The target is a DUF4288 domain-containing protein from Alphaproteobacteria, and the sequence used may be just one domain of it.

Target sequence: MAWYRLFACGEDFPVILDNNVEIVGFYTTRYIEAPTQGEAEALCSELLFEDEDLQPPPGDWSDLQSRIVFEEVEQVAEPVDIDDNFSFFPMDESDEEDY

The binder is a 126-residue nanobody that starts as: QVQLVETGGGLVQPGGSLRLSCTASGFTLSDAALRWVRQAPGKGLEWLSGIRAYDGAITYADSVKGRFTISRDNAKNTLYLQMNSLQPDDTAVYFCAATIIIPGPSGTVDWKWHYWGQGTQVTVSS

Predicted complex (target, then binder):
């Protein structure tokens, strides 16, 4: 068992933001205790699944494939108490803001 | 074909109890990250409880902790939510959901097959 700091980037997640359904990306940082880096990544993904800010709306999302990319993973001596916030961004690059 | 089917909703008086069931077909619940969520009329989604695929750990939202109990019966491929001490503000459509989490190549994890049930109505009214 070791502590890991994981900097994660989410791609193509369906969420509700400001009462609108959006397909978003996100950044977040989490601290996870696990036996290996691979297991830390798997557990982090499942903890993100439980996060109320990342809950997909009901609907037919059976064809949607969301992805988490762990851009930085560092073994650390102990966790740091940080906010479990998301930095959301739209996956759409149009000149108009989507809902 | 993959399906999740919720049952057990209905009308109940304040202080009452209901047990919701969610039966999966086409995949094995023990392979998935599982959750219950609800949506009250005109409101957003509220996550209530979940079971992690990795270690089977169970979590609850503060709003339901101590009143609701999540469980599963792997032999019946069924997820349950026991709801006690129900109050009018627990009135909502309740959904079960499952996501298959697959480790990808080097530093990626895919969330595949976001499955949802059709929802079951729970109404708490005197």
């Amino acid at each position: 068992m070791a502590w890991y700091r994981l900097f994660a980037c989410g791609e193509d997640f369906p969420v509700i933001l400001d009462n609108n359904v959006e397909i978003v990306g996100f950044y977040t940082t989490r601290y996870i205790e696990a036996p290996t880096q691979g297991e830390a990544e798997a557990l982090c993904s499942e903890l993100l699944f439980e996060d109320e800010d990342l809950q997909p709306p009901p609907g037919d999302w059976s064809d949607l494939q969301s992805r988490i990319v762990f851009e930085e993973v560092e073994q650390v001596a102990e966790p740091v108490d940080i906010d479990d916030n998301f930095s959301f961004f739209p996956m759409d690059e149009s000149d108009e803001e989507d809902y | 074909q993959v399906q999740l089917v919720e049952t057990g909703g209905g009308l109940v008086q304040p202080g009452g109890s209901l047990r919701l069931s969610c039966t999966a077909s086409g995949f094995t619940l023990s392979d998935a990250a599982l959750r219950w969520v609800r949506q009250a009329p005109g409101k957003g989604l509220e996550w209530l409880s979940g079971i992690r695929a990795y270690d089977g750990a169970i979590t609850y939202a503060d709003s339901v902790k101590g009143r609701f109990t999540i469980s599963r019966d792997n032999a019946k491929n069924t997820l349950y939510l026991q709801m006690n001490s129900l109050q009018p503000d627990d009135t909502a459509v309740y959904f079960c959901a499952a996501t298959i989490i697959i480790p990808g190549p080097s530093g990626t994890v895919d969330w595949k097959w976001h499955y949802w049930g059709q929802g079951t109505q729970v109404t708490v009214s005197s």

Numbering runs sequentially along each chain, with no antibody scheme. The site on the target combines an acidic helical face (Glu41, Ser45, Glu46, Phe49, Glu50), a proline-rich loop from Gln55 to Ser66, and strands carrying Phe13, Pro14 and Arg67 to Phe70. Initially the nanobody's CDR2 meets the helix, its framework covers the loop prolines, and CDR3 pairs with the backbone of target Ser66, Ile68 and Phe70. All structures and outcomes here come from computation, and none from measurement.

The first mutant has tyrosine in place of Val109 and asparagine in place of Asp110. Computed binding is about level, so the starting nanobody remains the working design. Tyr109 adds a hydrogen bond to target Glu41, while Asn110 gives up the salt bridge to target Arg67; gain and loss may cancel.

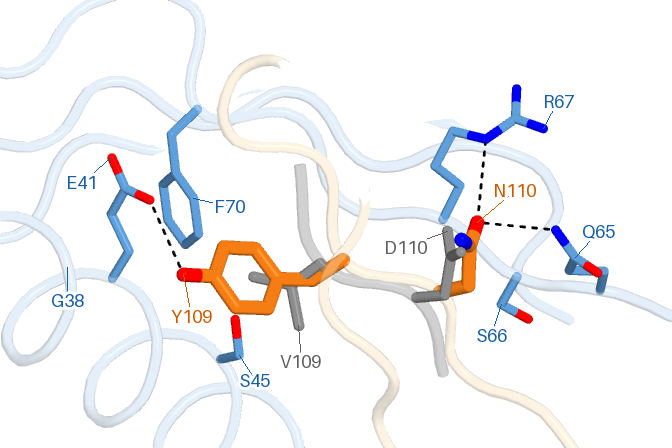
Tyr109 and Asn110 near target Glu41, Gln65 and Arg67, with old side chains gray, new ones orange and target residues blue. Dashes in these pictures mark polar contacts in a single prediction; only those that persist from model to model count as bonds in the text.

With lysine in place of Tyr54 and phenylalanine in place of Thr99, computed binding goes down. Tyr54 lies against target Glu39, Leu43 and Glu46, and Thr99 against target Phe49. The mutant cannot be placed reliably, so the cause stays open.

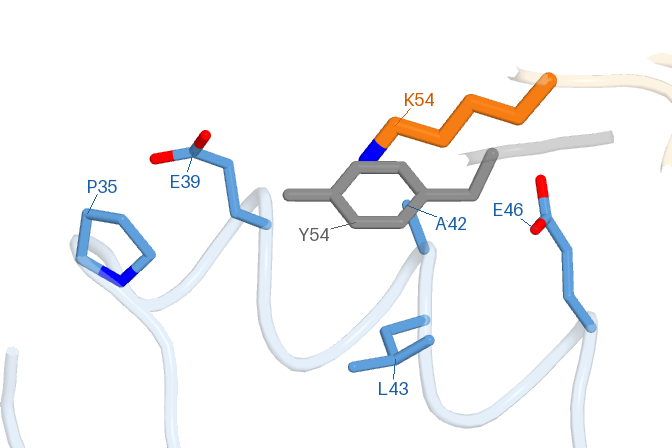
Lysine in place of Tyr54, with target Glu39, Leu43 and Glu46.

Phenylalanine in place of both Trp113 and His114 is predicted to stabilize the complex greatly, and this becomes the working design. Trp113 only grazes the target loop, whereas Phe113 settles against target Pro14, Pro56 and Trp61. Phe114 loses the histidine's hydrogen bond to target Ser66 and finds no lasting partner. Covering the nonpolar patch with a ring plausibly drives the gain, though neither substitution is tested alone.

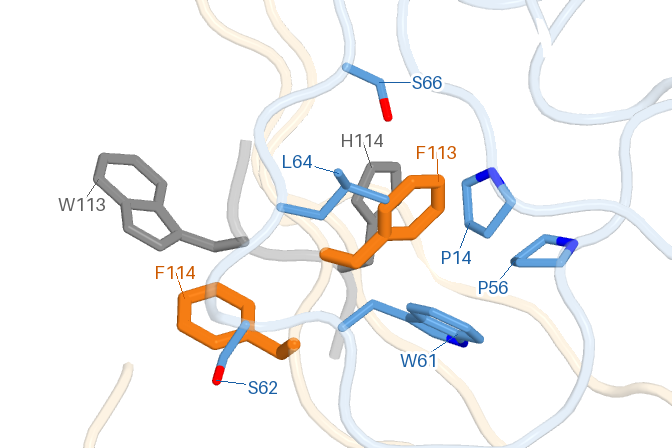
Phe113 and Phe114, with target Pro14, Pro56, Trp61 and Ser66.

Proline in place of Gly107, with glutamine in place of Trp111, is expected to reduce affinity sharply. No dependable structure emerges. In the working design, Gly107 bonds to the backbone of target Phe70, and Trp111 fills a pocket lined by target Phe13, Leu48, Phe49 and Ile68. Proline lacks an amide hydrogen and glutamine is polar, so either could remove an anchor.

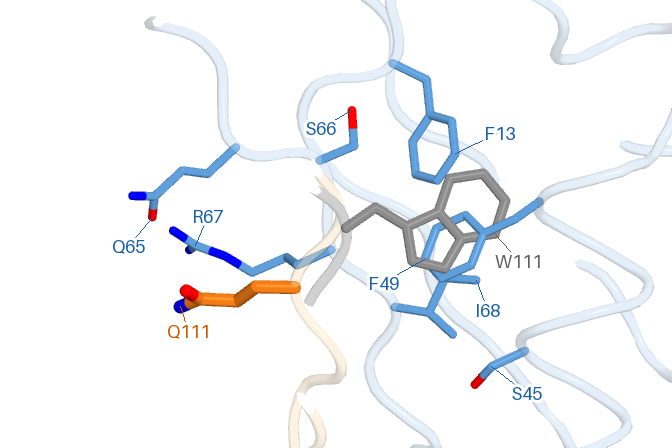
Glutamine in place of Trp111, with target Phe13, Phe49 and Ile68.

Phenylalanine in place of Gly107 and valine in place of Phe113 send computed binding far down. The binding mode is uncertain, but a ring at 107 may crowd target Glu41 and Phe70, and valine may be too short for the patch Phe113 covers.

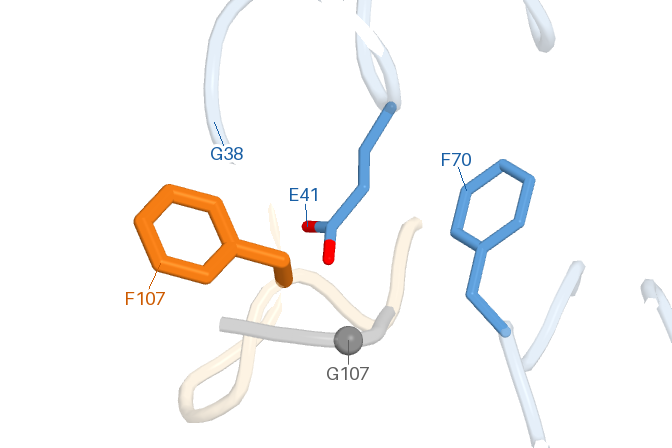
Phe107, overlaid on the earlier pose, with target Gly38, Glu41 and Phe70.

A mutant with aspartate in place of Tyr54 and serine in place of Asp110 is predicted to destabilize the complex severely. Its geometry is unresolved. Charge offers a possible reason: Asp54 brings an acid toward target Glu46, and Ser110 cannot keep the salt bridge to target Arg67.

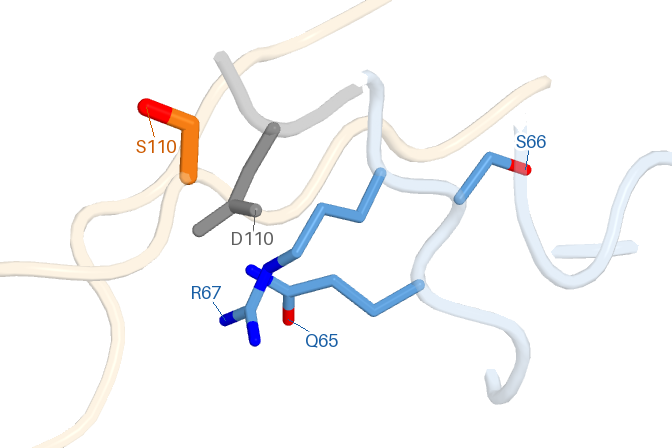
Ser110, overlaid on the earlier pose, with target Gln65, Ser66 and Arg67.

With serine in place of Thr108 and glycine in place of Lys112, computed binding goes up, and both substitutions join the working design. Position 108 still only brushes the target strand. Lys112 has little contact, but Gly112 forms a backbone hydrogen bond with target Ser66, and the nanobody shifts.

CDR3 in effect slides by one residue. Asp110 takes over from Val109 in pairing with target Ile68, Trp111 leaves its pocket for target Gln65 and Arg67, and Phe114 now covers target Phe13, Pro14 and Pro56. Ser106 gains a hydrogen bond to target Glu41. Glycine's flexibility may permit this arrangement, though the serine's share is unknown.

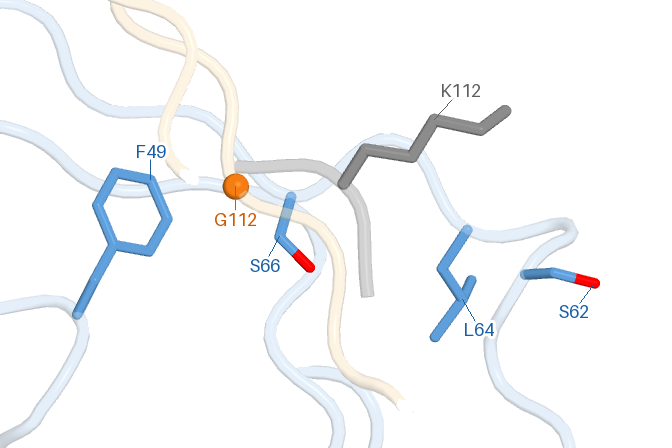
Glycine in place of Lys112, with target Phe49, Ser62, Leu64 and Ser66.

Glutamine in place of Ile51 and serine in place of Gly112 are expected to reduce affinity greatly. Position 51 has no steady partner either way. Ser112 bonds to target Ser45 and Ile68 instead of Ser66, and as the nanobody moves, its Leu45 leaves target Pro57 and Pro58. The altered pairing may be what costs it.

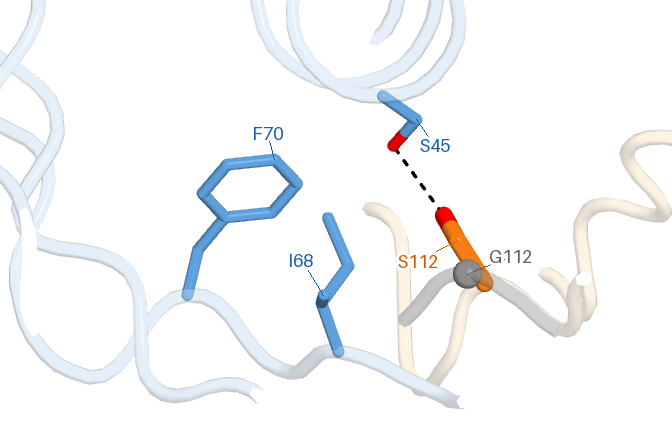
Ser112 with target Ser45, Ile68 and Phe70, the old binder overlaid on the new pose.

Glutamine in place of both Ala53 and Tyr115 takes computed binding steeply down. Ala53 bonds through its backbone to target Glu46 and Glu50; in the shifted complex, Gln53 keeps only the first bond. Gln115 also loses the tyrosine's packing against target Ser62. Either loss could matter.

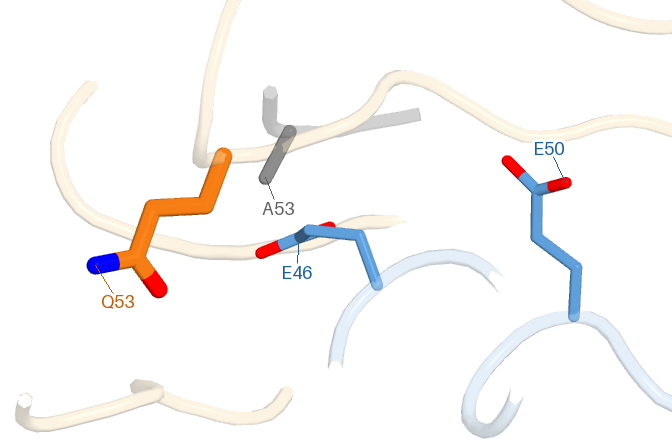
Glutamine in place of Ala53, with target Glu46 and Glu50.

Tyrosine in place of Ala53, with valine in place of Phe114, is predicted to destabilize the complex strongly. The pose moves, and position 53 again loses its bond to target Glu50. Val114 gives up the ring's contacts with target Phe13, Pro14 and Pro56, probably for lack of reach.

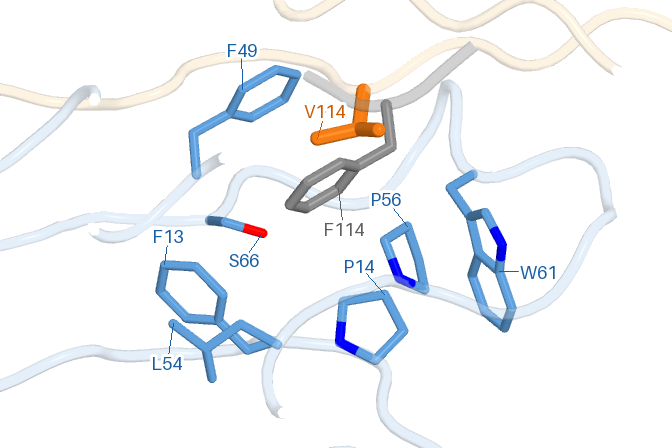
Valine in place of Phe114, with target Phe13, Pro14, Pro56 and Trp61.

With arginine in place of Ser106 and tryptophan in place of Gly112, computed binding goes far down. Trp112 keeps the backbone bond and fills the pocket that Trp111 once held. However, Arg106 loses target Glu41, and the nanobody's Ala33, Trp47 and Ile101 lose contacts with target glutamates. Filling the pocket apparently does not compensate.

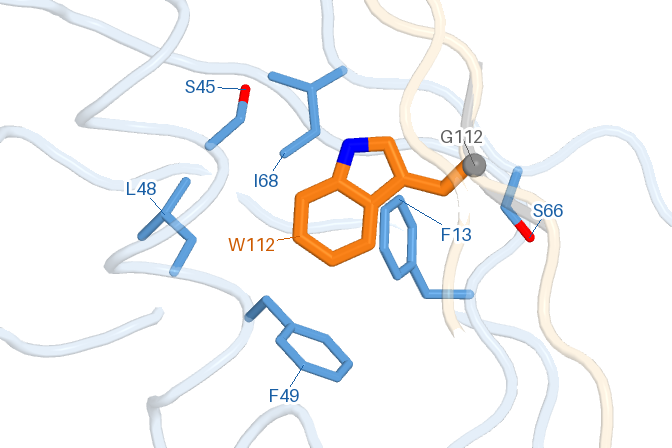
Tryptophan in place of Gly112, with target Phe13, Leu48, Phe49 and Ile68.

Isoleucine in place of Ala33 and tyrosine in place of Ser108 leave expected affinity essentially unchanged, and neither is kept. Ile33 extends its packing from target Glu50 to Glu46 and Phe49, and Tyr108 pairs with the backbone of target Phe70. The Ser106 hydrogen bond disappears, perhaps offsetting these additions.

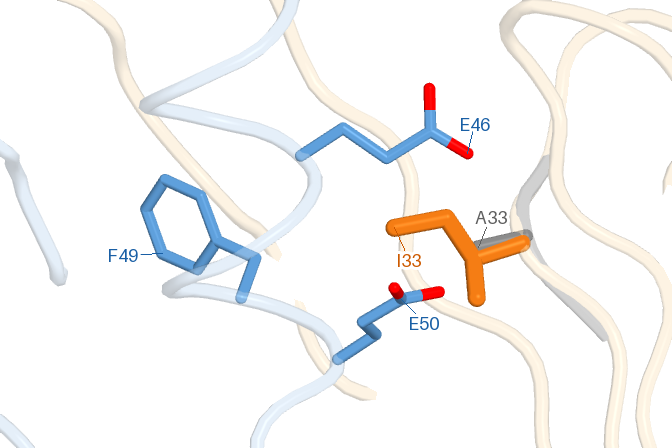
Isoleucine in place of Ala33, with target Glu46, Phe49 and Glu50.

Lysine in place of both Ala53 and Gly112 is expected to reduce affinity markedly. Lys112 retains the backbone bond to target Ser66, but Lys53 loses the one to target Glu50. Neither lysine forms a salt bridge, despite the acidic surface nearby.

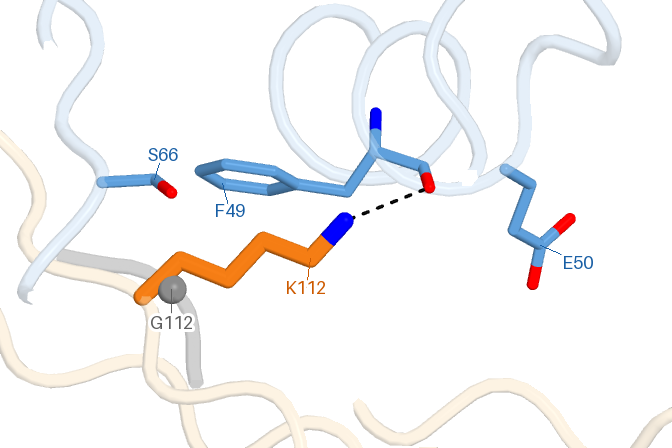
Lysine in place of Gly112, with target Phe49, Glu50 and Ser66.

Aspartate in place of Gly112 and phenylalanine in place of Tyr115 are predicted to destabilize the complex greatly. Without a trustworthy structure, the fate of their contacts with target Ser66 and Ser62 is unknown. A carboxylate near the target's nonpolar pocket is one plausible penalty.

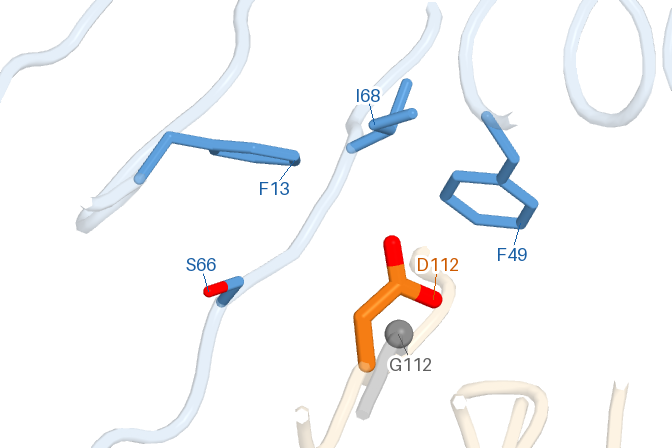
Aspartate in place of Gly112, with target Phe13, Phe49, Ser66 and Ile68.

With tryptophan in place of both Ile51 and Ser108, computed binding holds roughly steady, and the working design stays. Trp51 only skims target Glu50, and Trp108, like the serine, hardly meets target Ile68 and Val69. Both positions seem too peripheral for the added bulk to count.

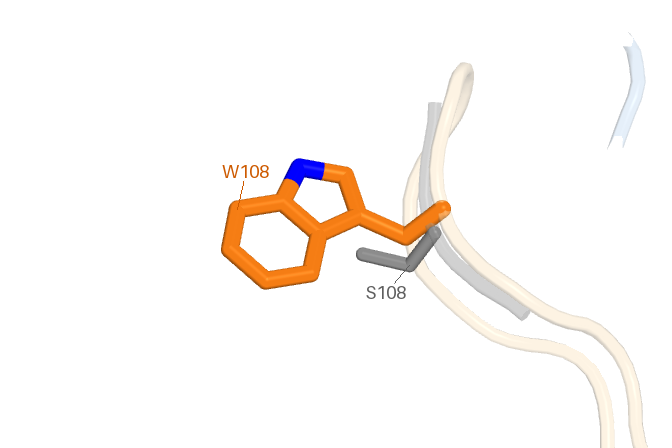
Tryptophan in place of Ser108, with no target residue near enough to draw.

Lysine in place of Ser106 and histidine in place of Gly112 drive computed binding sharply down. Lys106 loses the bond to target Glu41. His112, like Ser112 earlier, switches its backbone pairing to target Ile68 as the nanobody shifts. It gains packing, but the nanobody's Ala33, Trp47 and Tyr54 lose helix contacts that may be worth more.

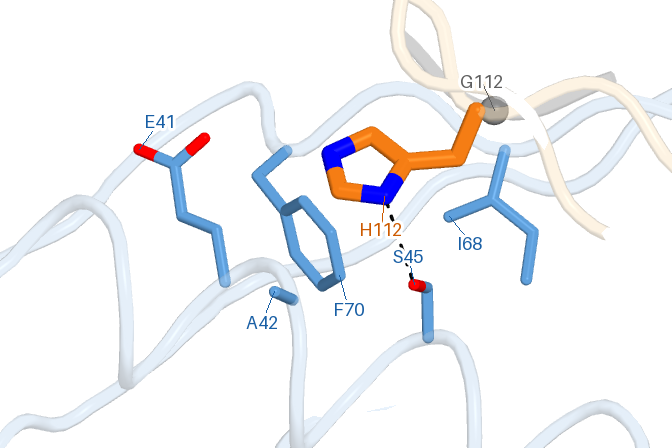
His112 with target Glu41, Ser45, Ile68 and Phe70, the old binder overlaid on the new pose.

Phenylalanine in place of both Tyr54 and Ser106 is expected to reduce affinity by a wide margin. Phe54 preserves the contacts with target Leu43 and Glu46, while Phe106 loses target Glu41. That bond also vanishes in the neutral Ile33 mutant, so the contacts do not explain so large a drop.

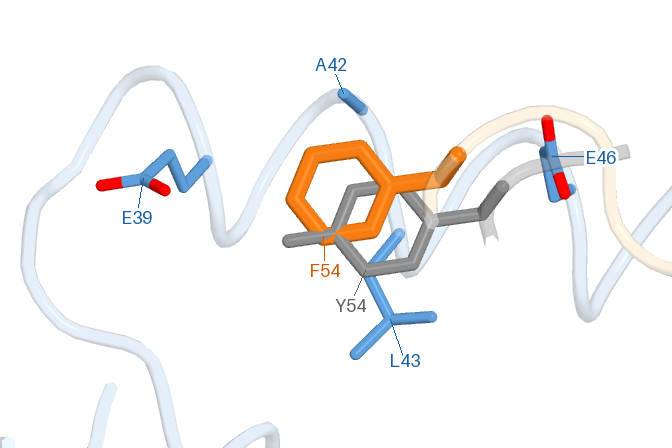
Phenylalanine in place of Tyr54, with target Ala42, Leu43 and Glu46.

Histidine in place of Tyr54, with proline in place of Asp110, is predicted to destabilize the complex severely. His54 still packs but loses its backbone bond to target Glu46. Pro110 loses the hydrogen bonds to target Ser45 and Ile68, and its missing amide hydrogen probably interrupts the strand pairing.

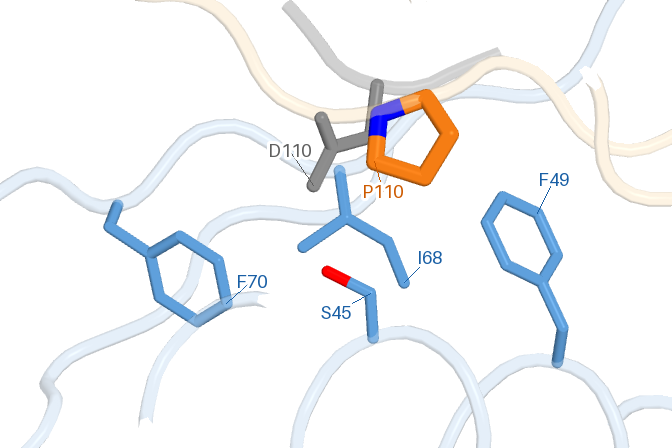
Proline in place of Asp110, with target Ser45, Phe49 and Ile68.

Tyrosine in place of Asp110 and proline in place of Trp111 leave computed binding about the same, and are not carried forward. Tyr110 keeps the backbone bond to target Ile68 and hydrogen-bonds to target Glu41, which Ser106 releases. Pro111 still rests on target Gln65, suggesting that the tryptophan matters little once it is outside the pocket.

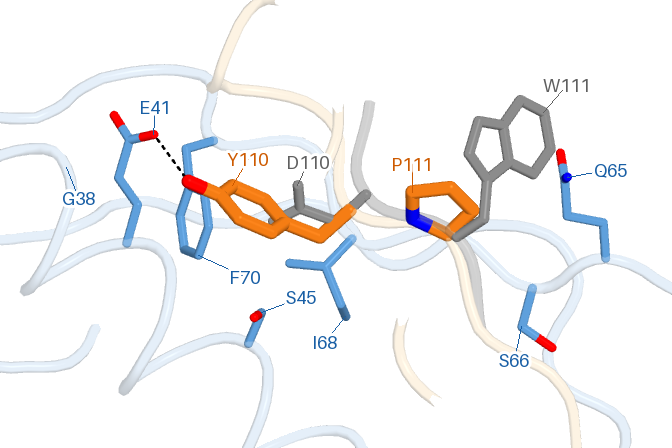
Tyr110 and Pro111, with target Glu41, Ser45, Gln65 and Ile68.

The best design overall has serine in place of Thr108, glycine in place of Lys112, and phenylalanine in place of Trp113 and His114. Together these are expected to enhance affinity greatly over the start, and the interface is predicted with confidence.

Final sequence: QVQLVETGGGLVQPGGSLRLSCTASGFTLSDAALRWVRQAPGKGLEWLSGIRAYDGAITYADSVKGRFTISRDNAKNTLYLQMNSLQPDDTAVYFCAATIIIPGPSGSVDWGFFYWGQGTQVTVSS

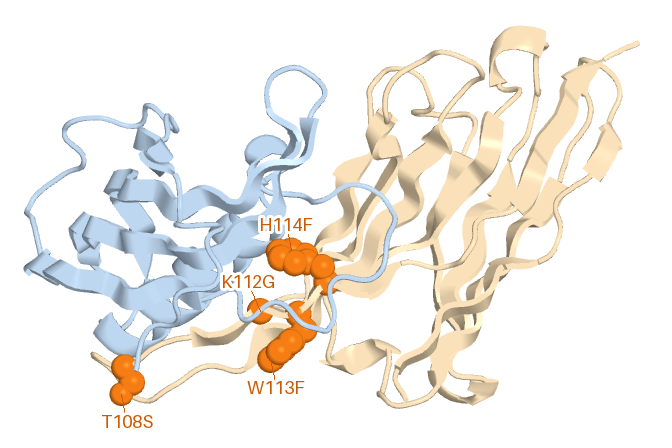
The final complex, with the target pale blue, the nanobody pale orange and the side chains that differ from the start as orange spheres.

The predictions favor a CDR3 that runs along the target's strand, with positions 110 and 112 bonding backbone to backbone with target Ile68 and Ser66, and a phenylalanine, here at 114, on the nonpolar patch around target Pro14 and Pro56. Glycine fares best at 112, while 110 accepts aspartate or tyrosine. Against the helix they favor a small Ala53, Tyr54 and a small polar Ser106, with the nanobody's hydrophobic Leu45, Phe95 and Trp116 covering the target's loop prolines.

They disfavor proline at 110, a side chain at 112, valine in place of the patch-covering ring, and larger residues at 53 or 106, including positive ones facing the acidic helix. Extra bulk at 33, 51 or 108 brings no predicted gain. Because every mutant carries two substitutions, these single-position preferences remain inferences.